Q: A tyrosine on a helix, with aspartates nearby, stands out at this site on the target, Beta-Ig-H3/fasciclin from Methanosarcinales.

The target sequence is: MESKDLIQTAKDMGEFTTLLKAAKALDLMEKYSTEGPFTIFAPVESAFEPIPDSVIDDAFEDLDYLRDIISYHIVEGKYSTEDLRENTTLTTTGGNKLRLRENEGKIFVENTPILKPDIECSNGIIHSIGDILVP

The starting minibinder, our first template, is: NMTPLEKIEDRNRRKILRTLRRILKKPKGSKREFLKSIFLVNQLRYVGSREDFEELMRIIEKYHPGYRKDENLAVLYRLIKKHRDAM

In silico complex, binder last:
Amino acid sequence: MESKDLIQTAKDMGEFTTLLKAAKALDLMEKYSTEGPFTIFAPVESAFEPIPDSVIDDAFEDLDYLRDIISYHIVEGKYSTEDLRENTTLTTTGGNKLRLRENEGKIFVENTPILKPDIECSNGIIHSIGDILVP
Amino acid sequence: NMTPLEKIEDRNRRKILRTLRRILKKPKGSKREFLKSIFLVNQLRYVGSREDFEELMRIIEKYHPGYRKDENLAVLYRLIKKHRDAM
Repeated sequence: MESKDLIQTAKDMGEFTTLLKAAKALDLMEKYSTEGPFTIFAPVESAFEPIPDSVIDDAFEDLDYLRDIISYHIVEGKYSTEDLRENTTLTTTGGNKLRLRENEGKIFVENTPILKPDIECSNGIIHSIGDILVP
Repeated sequence: NMTPLEKIEDRNRRKILRTLRRILKKPKGSKREFLKSIFLVNQLRYVGSREDFEELMRIIEKYHPGYRKDENLAVLYRLIKKHRDAM
């Protein structure tokens, strides 16, 4: 079966509403639906639950910072969990490094665990994570 | 002494705490620093201890005694306390 692109996959899973809102605010929806390959470490909606609405609203008013945050979640290239286990660091599209480690079979990206790995898309891979990454 | 994994987690813990201490000991932090503090406090759940959250609470109490009336600091303090209590 043909895979959907990263954006359509994220929409259909229904777990990434705030992430998709950020991508839309940054005018990134077309890029990640058509270009690639990319690996996205995608915070699930529950990752935002501890954050007050006013704090989220403030972040959306600071688009340069929002872009820095979003780019910290995206790596050029297709990295499955097998690929992640072979690497200690990755470089994000924002130029920052993501440090990887494994503990009791779980892969952690910058001290947050991957929840649902290896979500295959036509133009990349999504790995869901339980917390947002901040550079 | 420590396993390689424990060394990595301790290094990550120390980096998180160093940043939080720097931010929280300032008279006033920026909006970006507040957002970063929220996320670092969440990450500390995976590499920190109950005592680490207690230290952060004491820092807020010492350097920001009016924190209960500051919306952002009150939120951060409650989050730190929630994570401490869950340890």

What kind of evidence is there for its mutants?

A: The structures and binding effects may be believable, but all are computed and none is measured.

Q: Binder R32 forms a salt bridge with target D62 and contacts Y65. Binder F39 lies against target I51, I132 and V134, while binder Y46 rests on target F108 and P113 and hydrogen-bonds to D131. What do R32→N, F39→Y and Y46→R do together?

A: They are predicted to diminish binding greatly. N32 loses the salt bridge, Y39 trades target I51 for L133, and R46 pairs with target D131 but leaves F108 and P113. Any of these could contribute.

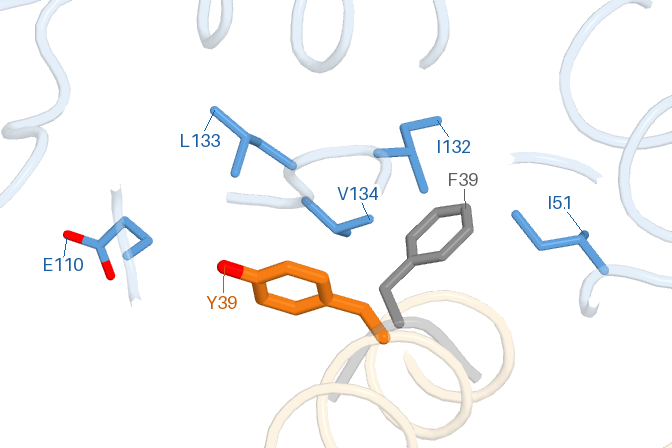
F39→Y, old side chain gray and new orange, with target I51, E110, I132, L133 and V134 in blue. In every panel, a dashed line is a polar contact in that particular model; some don't hold up in repeat predictions, and the text doesn't count them.

Q: And R32→N alone, replacing the partner of target D62?

A: That mutant is inferior by the score. Asparagine still touches target Y65 and hydrogen-bonds to D62, but a neutral amide is probably a poor substitute for a positive charge there.

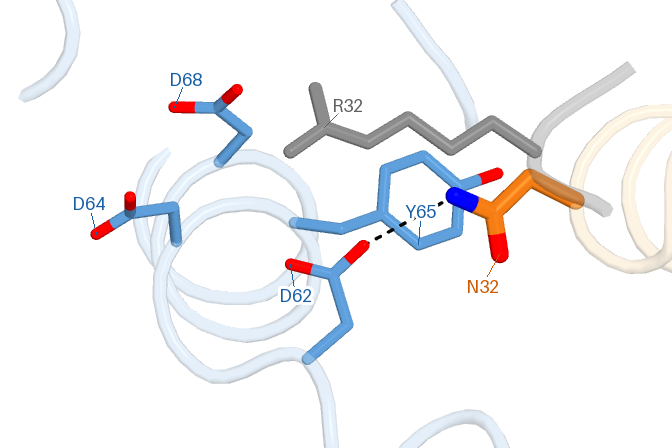
R32→N with target D62, D64, Y65 and D68.

Q: In binder helix 4, V75 touches target P52. How does V75→A fare?

A: It is predicted to boost binding and becomes the template. Alanine still touches P52, while binder L35 reaches target V55 and binder E71 hydrogen-bonds to target S54. The smaller side chain may let the helix settle closer.

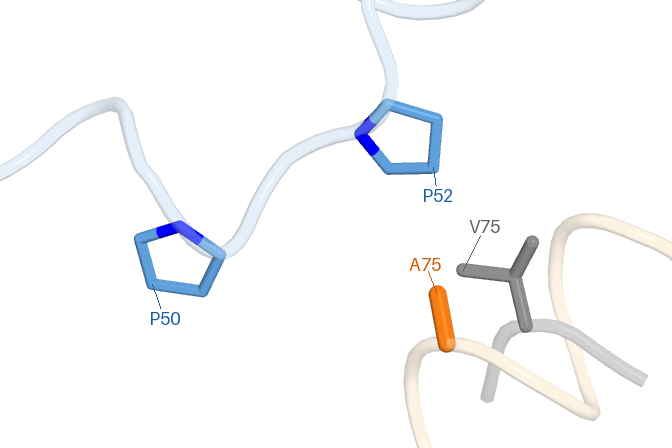
V75→A with target P50 and P52.

Q: One turn along, binder L79 leans on target P50. What about L79→P?

A: By the score, it is inferior. Proline makes no lasting target contact and, lacking a backbone NH, may also distort the helix.

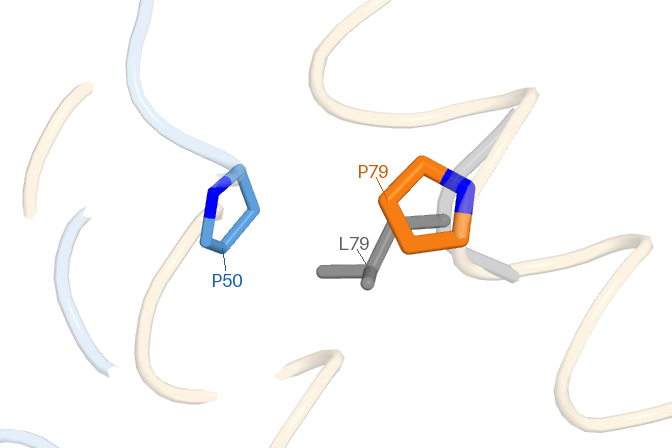
L79→P beside target P50.

Q: Y46→F removes the hydroxyl from the binder ring lying on target F108 and P113. Does that matter?

A: Predicted binding is essentially unchanged, so the template keeps tyrosine. Phenylalanine preserves both contacts, suggesting that the ring matters more than the hydroxyl.

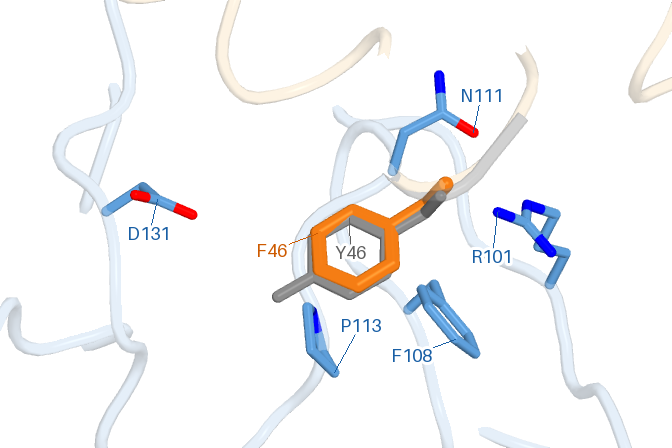
Y46→F with target R101, F108, N111, P113 and D131.

Q: Binder N12 hydrogen-bonds to target N111, which binder I16 grazes, and binder E71 contacts target P52 and S54. What follows from N12→A, I16→S and E71→Q?

A: The mutant is level with the template and is not kept. A12 and Q71 only brush the target, and S16 has no stable contact, so the original interactions seem dispensable.

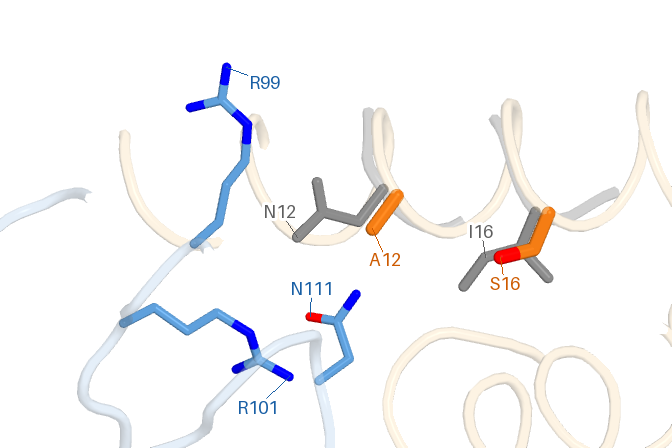
N12→A and I16→S with target R99, R101 and N111.

Q: In binder helix 2, N42 hydrogen-bonds to target D131. What does N42→D do?

A: The swap is predicted to diminish binding. It puts a negative charge beside D131, probably turning an attraction into a repulsion.

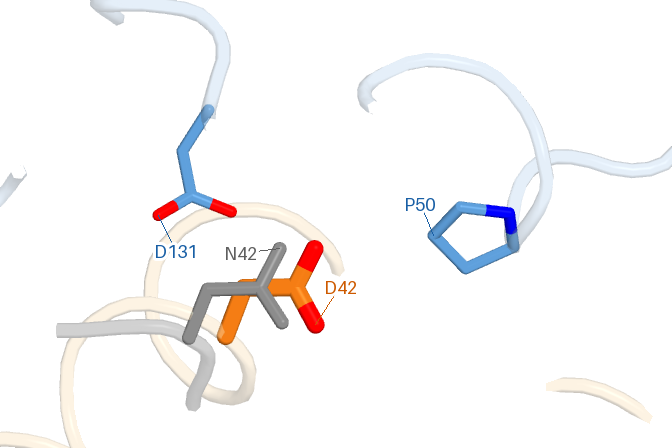
N42→D with target P50 and D131.

Q: Binder E9 pairs with target R101 and hydrogen-bonds to N103, binder R32 pairs with target D62, and binder Q43 contacts target E110 and N111. How about E9→Q, R32→F and Q43→N?

A: This mutant is far inferior by the score. N43 keeps both neighbors and adds a hydrogen bond to target T112, but Q9 and F32 form no salt bridges. Lost charge pairing is a likely cause, though no swap is isolated.

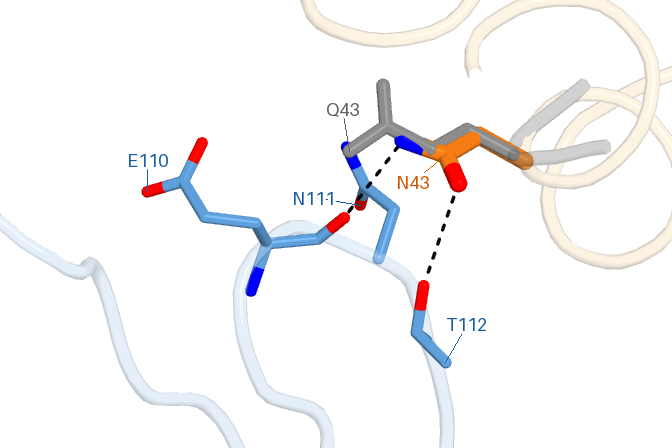
Q43→N with target E110, N111 and T112.

Q: In the current template, binder F39 sits against target L133 and V134. What happens with F39→L?

A: It is superior by the score and joins the template. Leucine contacts target I51, I132 and V134, and binder I38 and L40 also gain contacts on that patch. It may fit there more easily than a rigid ring.

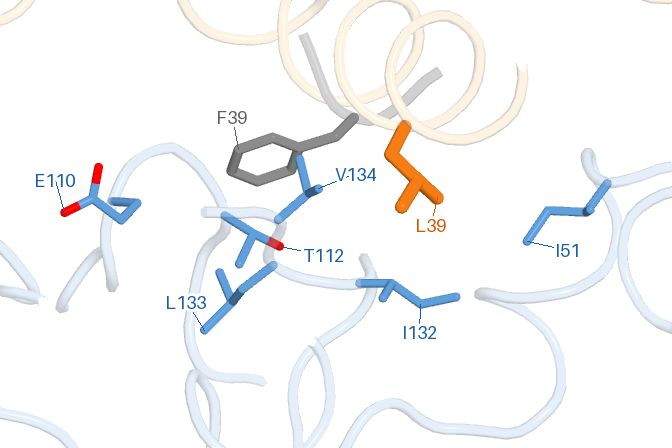
F39→L with target I51, I132, L133 and V134.

Q: Binder K36 touches target V134 and hydrogen-bonds to the P135 backbone. What if K36→L comes with R32→V, at target D62, and Y46→S, at target F108 and P113?

A: Together they are predicted to diminish binding sharply. L36 loses the hydrogen bond, V32 loses the salt bridge, and S46 contacts target N111 instead of the ring's partners. The losses probably add up.

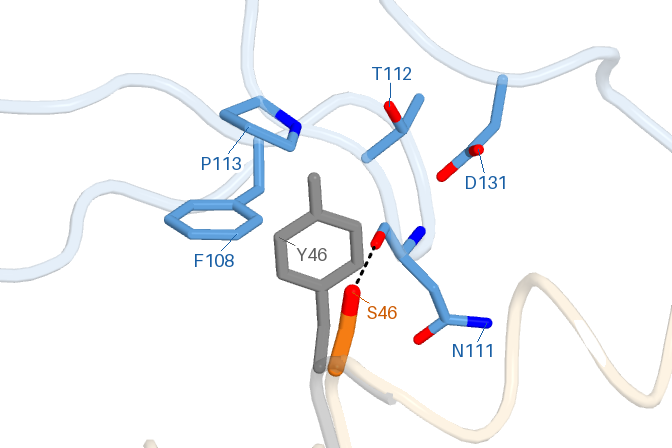
Y46→S with target F108, N111, T112, P113 and D131.

Q: How does R32→Y alone fare, given that arginine's contacts with target D62 and Y65?

A: It is inferior by the score. Tyrosine touches both and hydrogen-bonds to D62, but the salt bridge goes, as does one between binder K31 and target D58. Again, charge appears to matter.

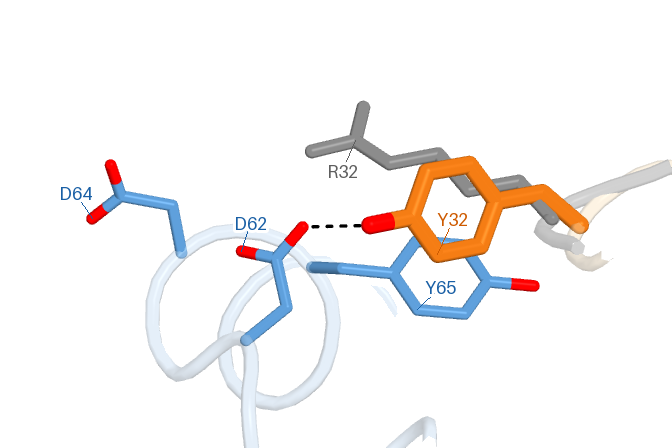
R32→Y with target D62, D64 and Y65.

Q: Binder F34 rests on target V55. What does F34→I change?

A: Little by the score, and the template stays. Isoleucine only skims V55, but binder I38 now reaches it, perhaps compensating.

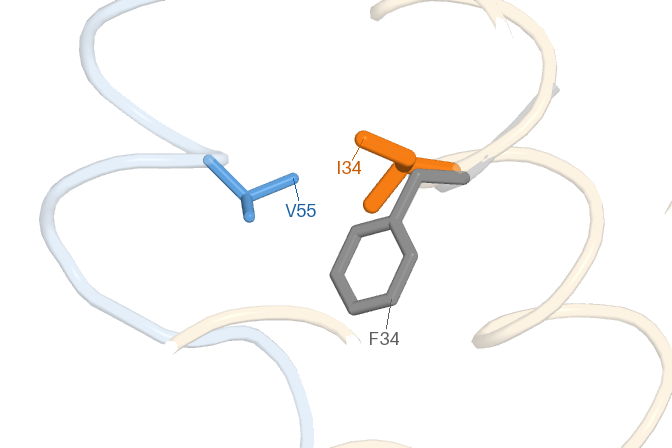
F34→I beside target V55.

Q: And L39→S, where the binder's leucine meets target I51, I132 and V134?

A: Predicted binding holds steady, and the template is unchanged. Serine keeps only V134, so a large hydrophobic side chain seems unnecessary here.

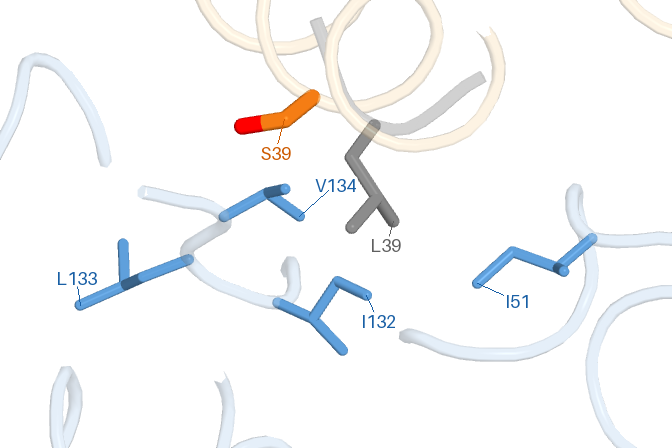
L39→S with target I51, I132, L133 and V134.

Q: Binder G29 lies in a loop, without lasting target contact. What about G29→V?

A: The swap is neutral by the score and is not adopted. Valine does not engage the target either.

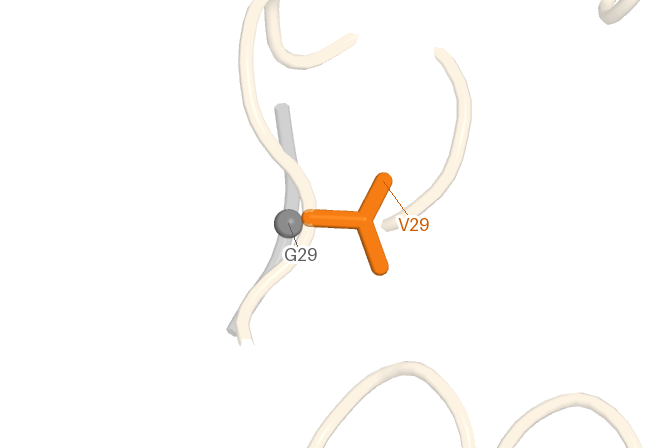
G29→V, with no target residue near enough to draw.

Q: Binder N12 and N42 hydrogen-bond to target N111 and D131 respectively, while binder M87 has no regular partner. What do N12→R, N42→L and M87→Q do?

A: They are predicted to diminish binding. R12 gains a salt bridge to target E110, Q87 stays unengaged, and L42 touches target P50 but loses the D131 bond. That loss would fit the N42→D result, though these swaps are not separated.

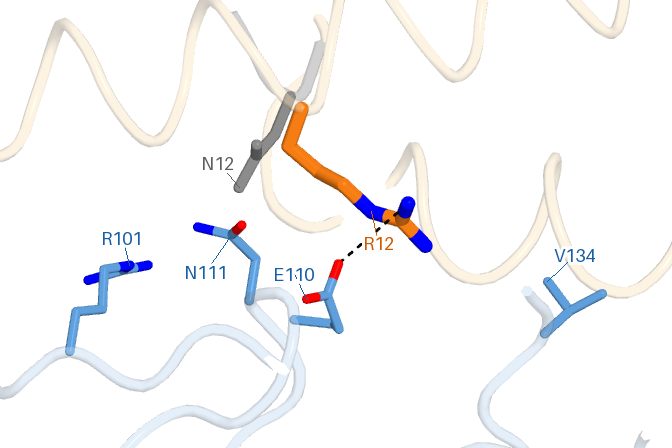
N12→R with target R101, E110, N111 and V134.

Q: Suppose G29→V, F34→I and L39→S are combined, changing the loop, the ring on target V55 and the leucine on target I51, I132 and V134?

A: The combination is predicted to boost binding and becomes the template. S39 hydrogen-bonds to the target's I132 backbone, I34 rests on target V55, and V29 remains free. Binder R32 gains a salt bridge to target D58, while binder K31 loses its own and meets target S54 and V55. Helix 2 may reseat, but the contacts do not establish why individually neutral swaps help together.

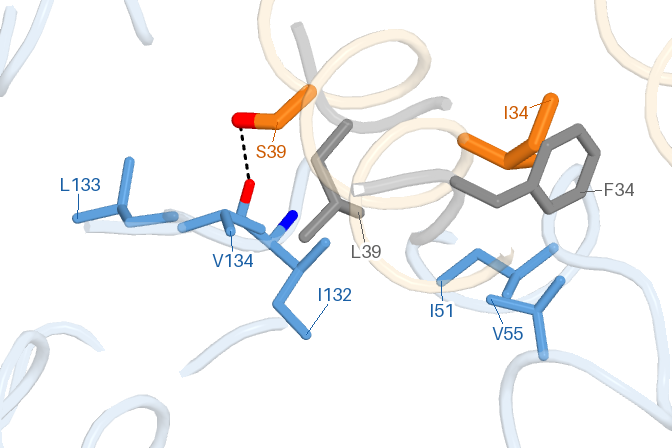
L39→S and F34→I with target I51, V55, I132, L133 and V134.

Q: Binder E9 pairs with target R101 and hydrogen-bonds to N103. How does E9→L compare?

A: It about ties by the score, so glutamate stays. Leucine lies along R101, and binder V47 reaches target N111, possibly offsetting the lost polar bonds.

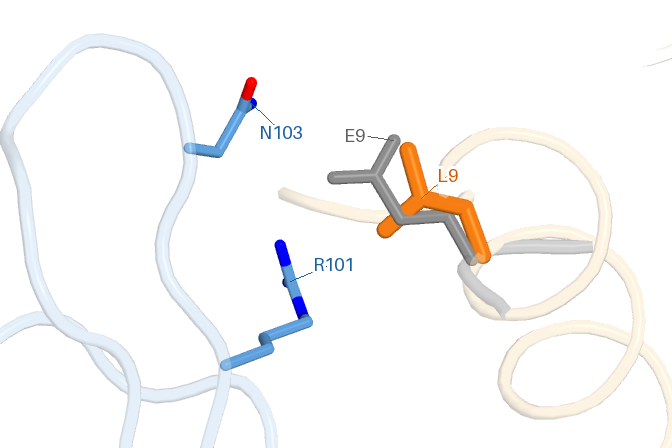
E9→L with target R101 and N103.

Q: Binder K36 now hydrogen-bonds to the target's V134 backbone, binder E71 grazes target P52 and S54, and binder N72 hydrogen-bonds to S54. What about K36→V, E71→I and N72→W?

A: That mutant is inferior by the score. W72 keeps its hydrogen bond and adds target P52 and V55, but V36 loses the backbone bond and I71 disengages. Binder K31 and I34 also leave V55, perhaps crowded out by tryptophan, though no single swap can be blamed.

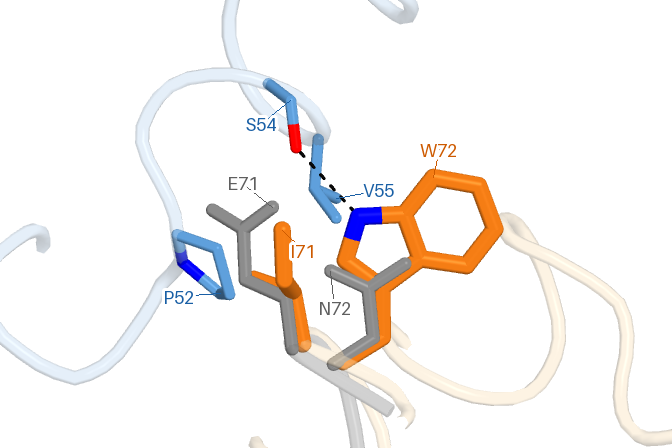
N72→W and E71→I with target P52, S54 and V55.

Q: And E71→G, removing the side chain that brushes target P52 and S54?

A: Predicted binding is much the same, and the template stands. Glycine makes no stable contact, but there seems little to lose.

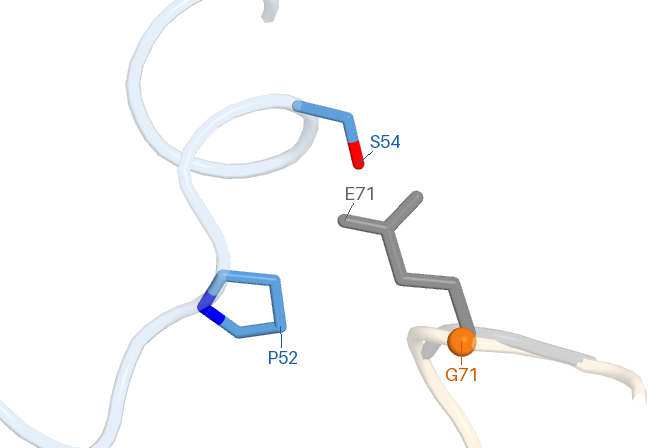
E71→G with target P52 and S54.

Q: Which design is best overall?

A: The one carrying G29→V, F34→I, F39→S and V75→A. It is far superior to the start by the score, and its interface is predicted with confidence.

Its sequence is: NMTPLEKIEDRNRRKILRTLRRILKKPKVSKREILKSISLVNQLRYVGSREDFEELMRIIEKYHPGYRKDENLAALYRLIKKHRDAM

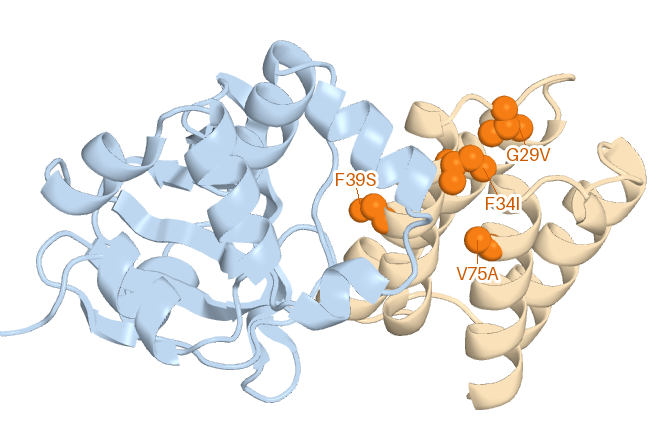
The whole final complex, target pale blue and binder pale orange, with side chains that differ from the start as orange spheres.

Q: What does this target want from a binder?

A: The predictions favor an interface carried by binder helix 2. That means arginine at 32 for target D58, D62 and Y65, asparagine at 42 for target D131, and probably an aromatic ring at 46 for target F108 and P113. Lysine at 36 may help through its bond to the target backbone, though it is never swapped alone. At 39 they prefer leucine to phenylalanine, and serine most when accompanied by binder V29 and I34.

In binder helix 4, they favor a small alanine at 75 against target P52 and leucine at 79 against target P50. Binder positions 9 and 71 are tolerant. They disfavor an uncharged residue at 32, a negative charge at 42 and proline at 79.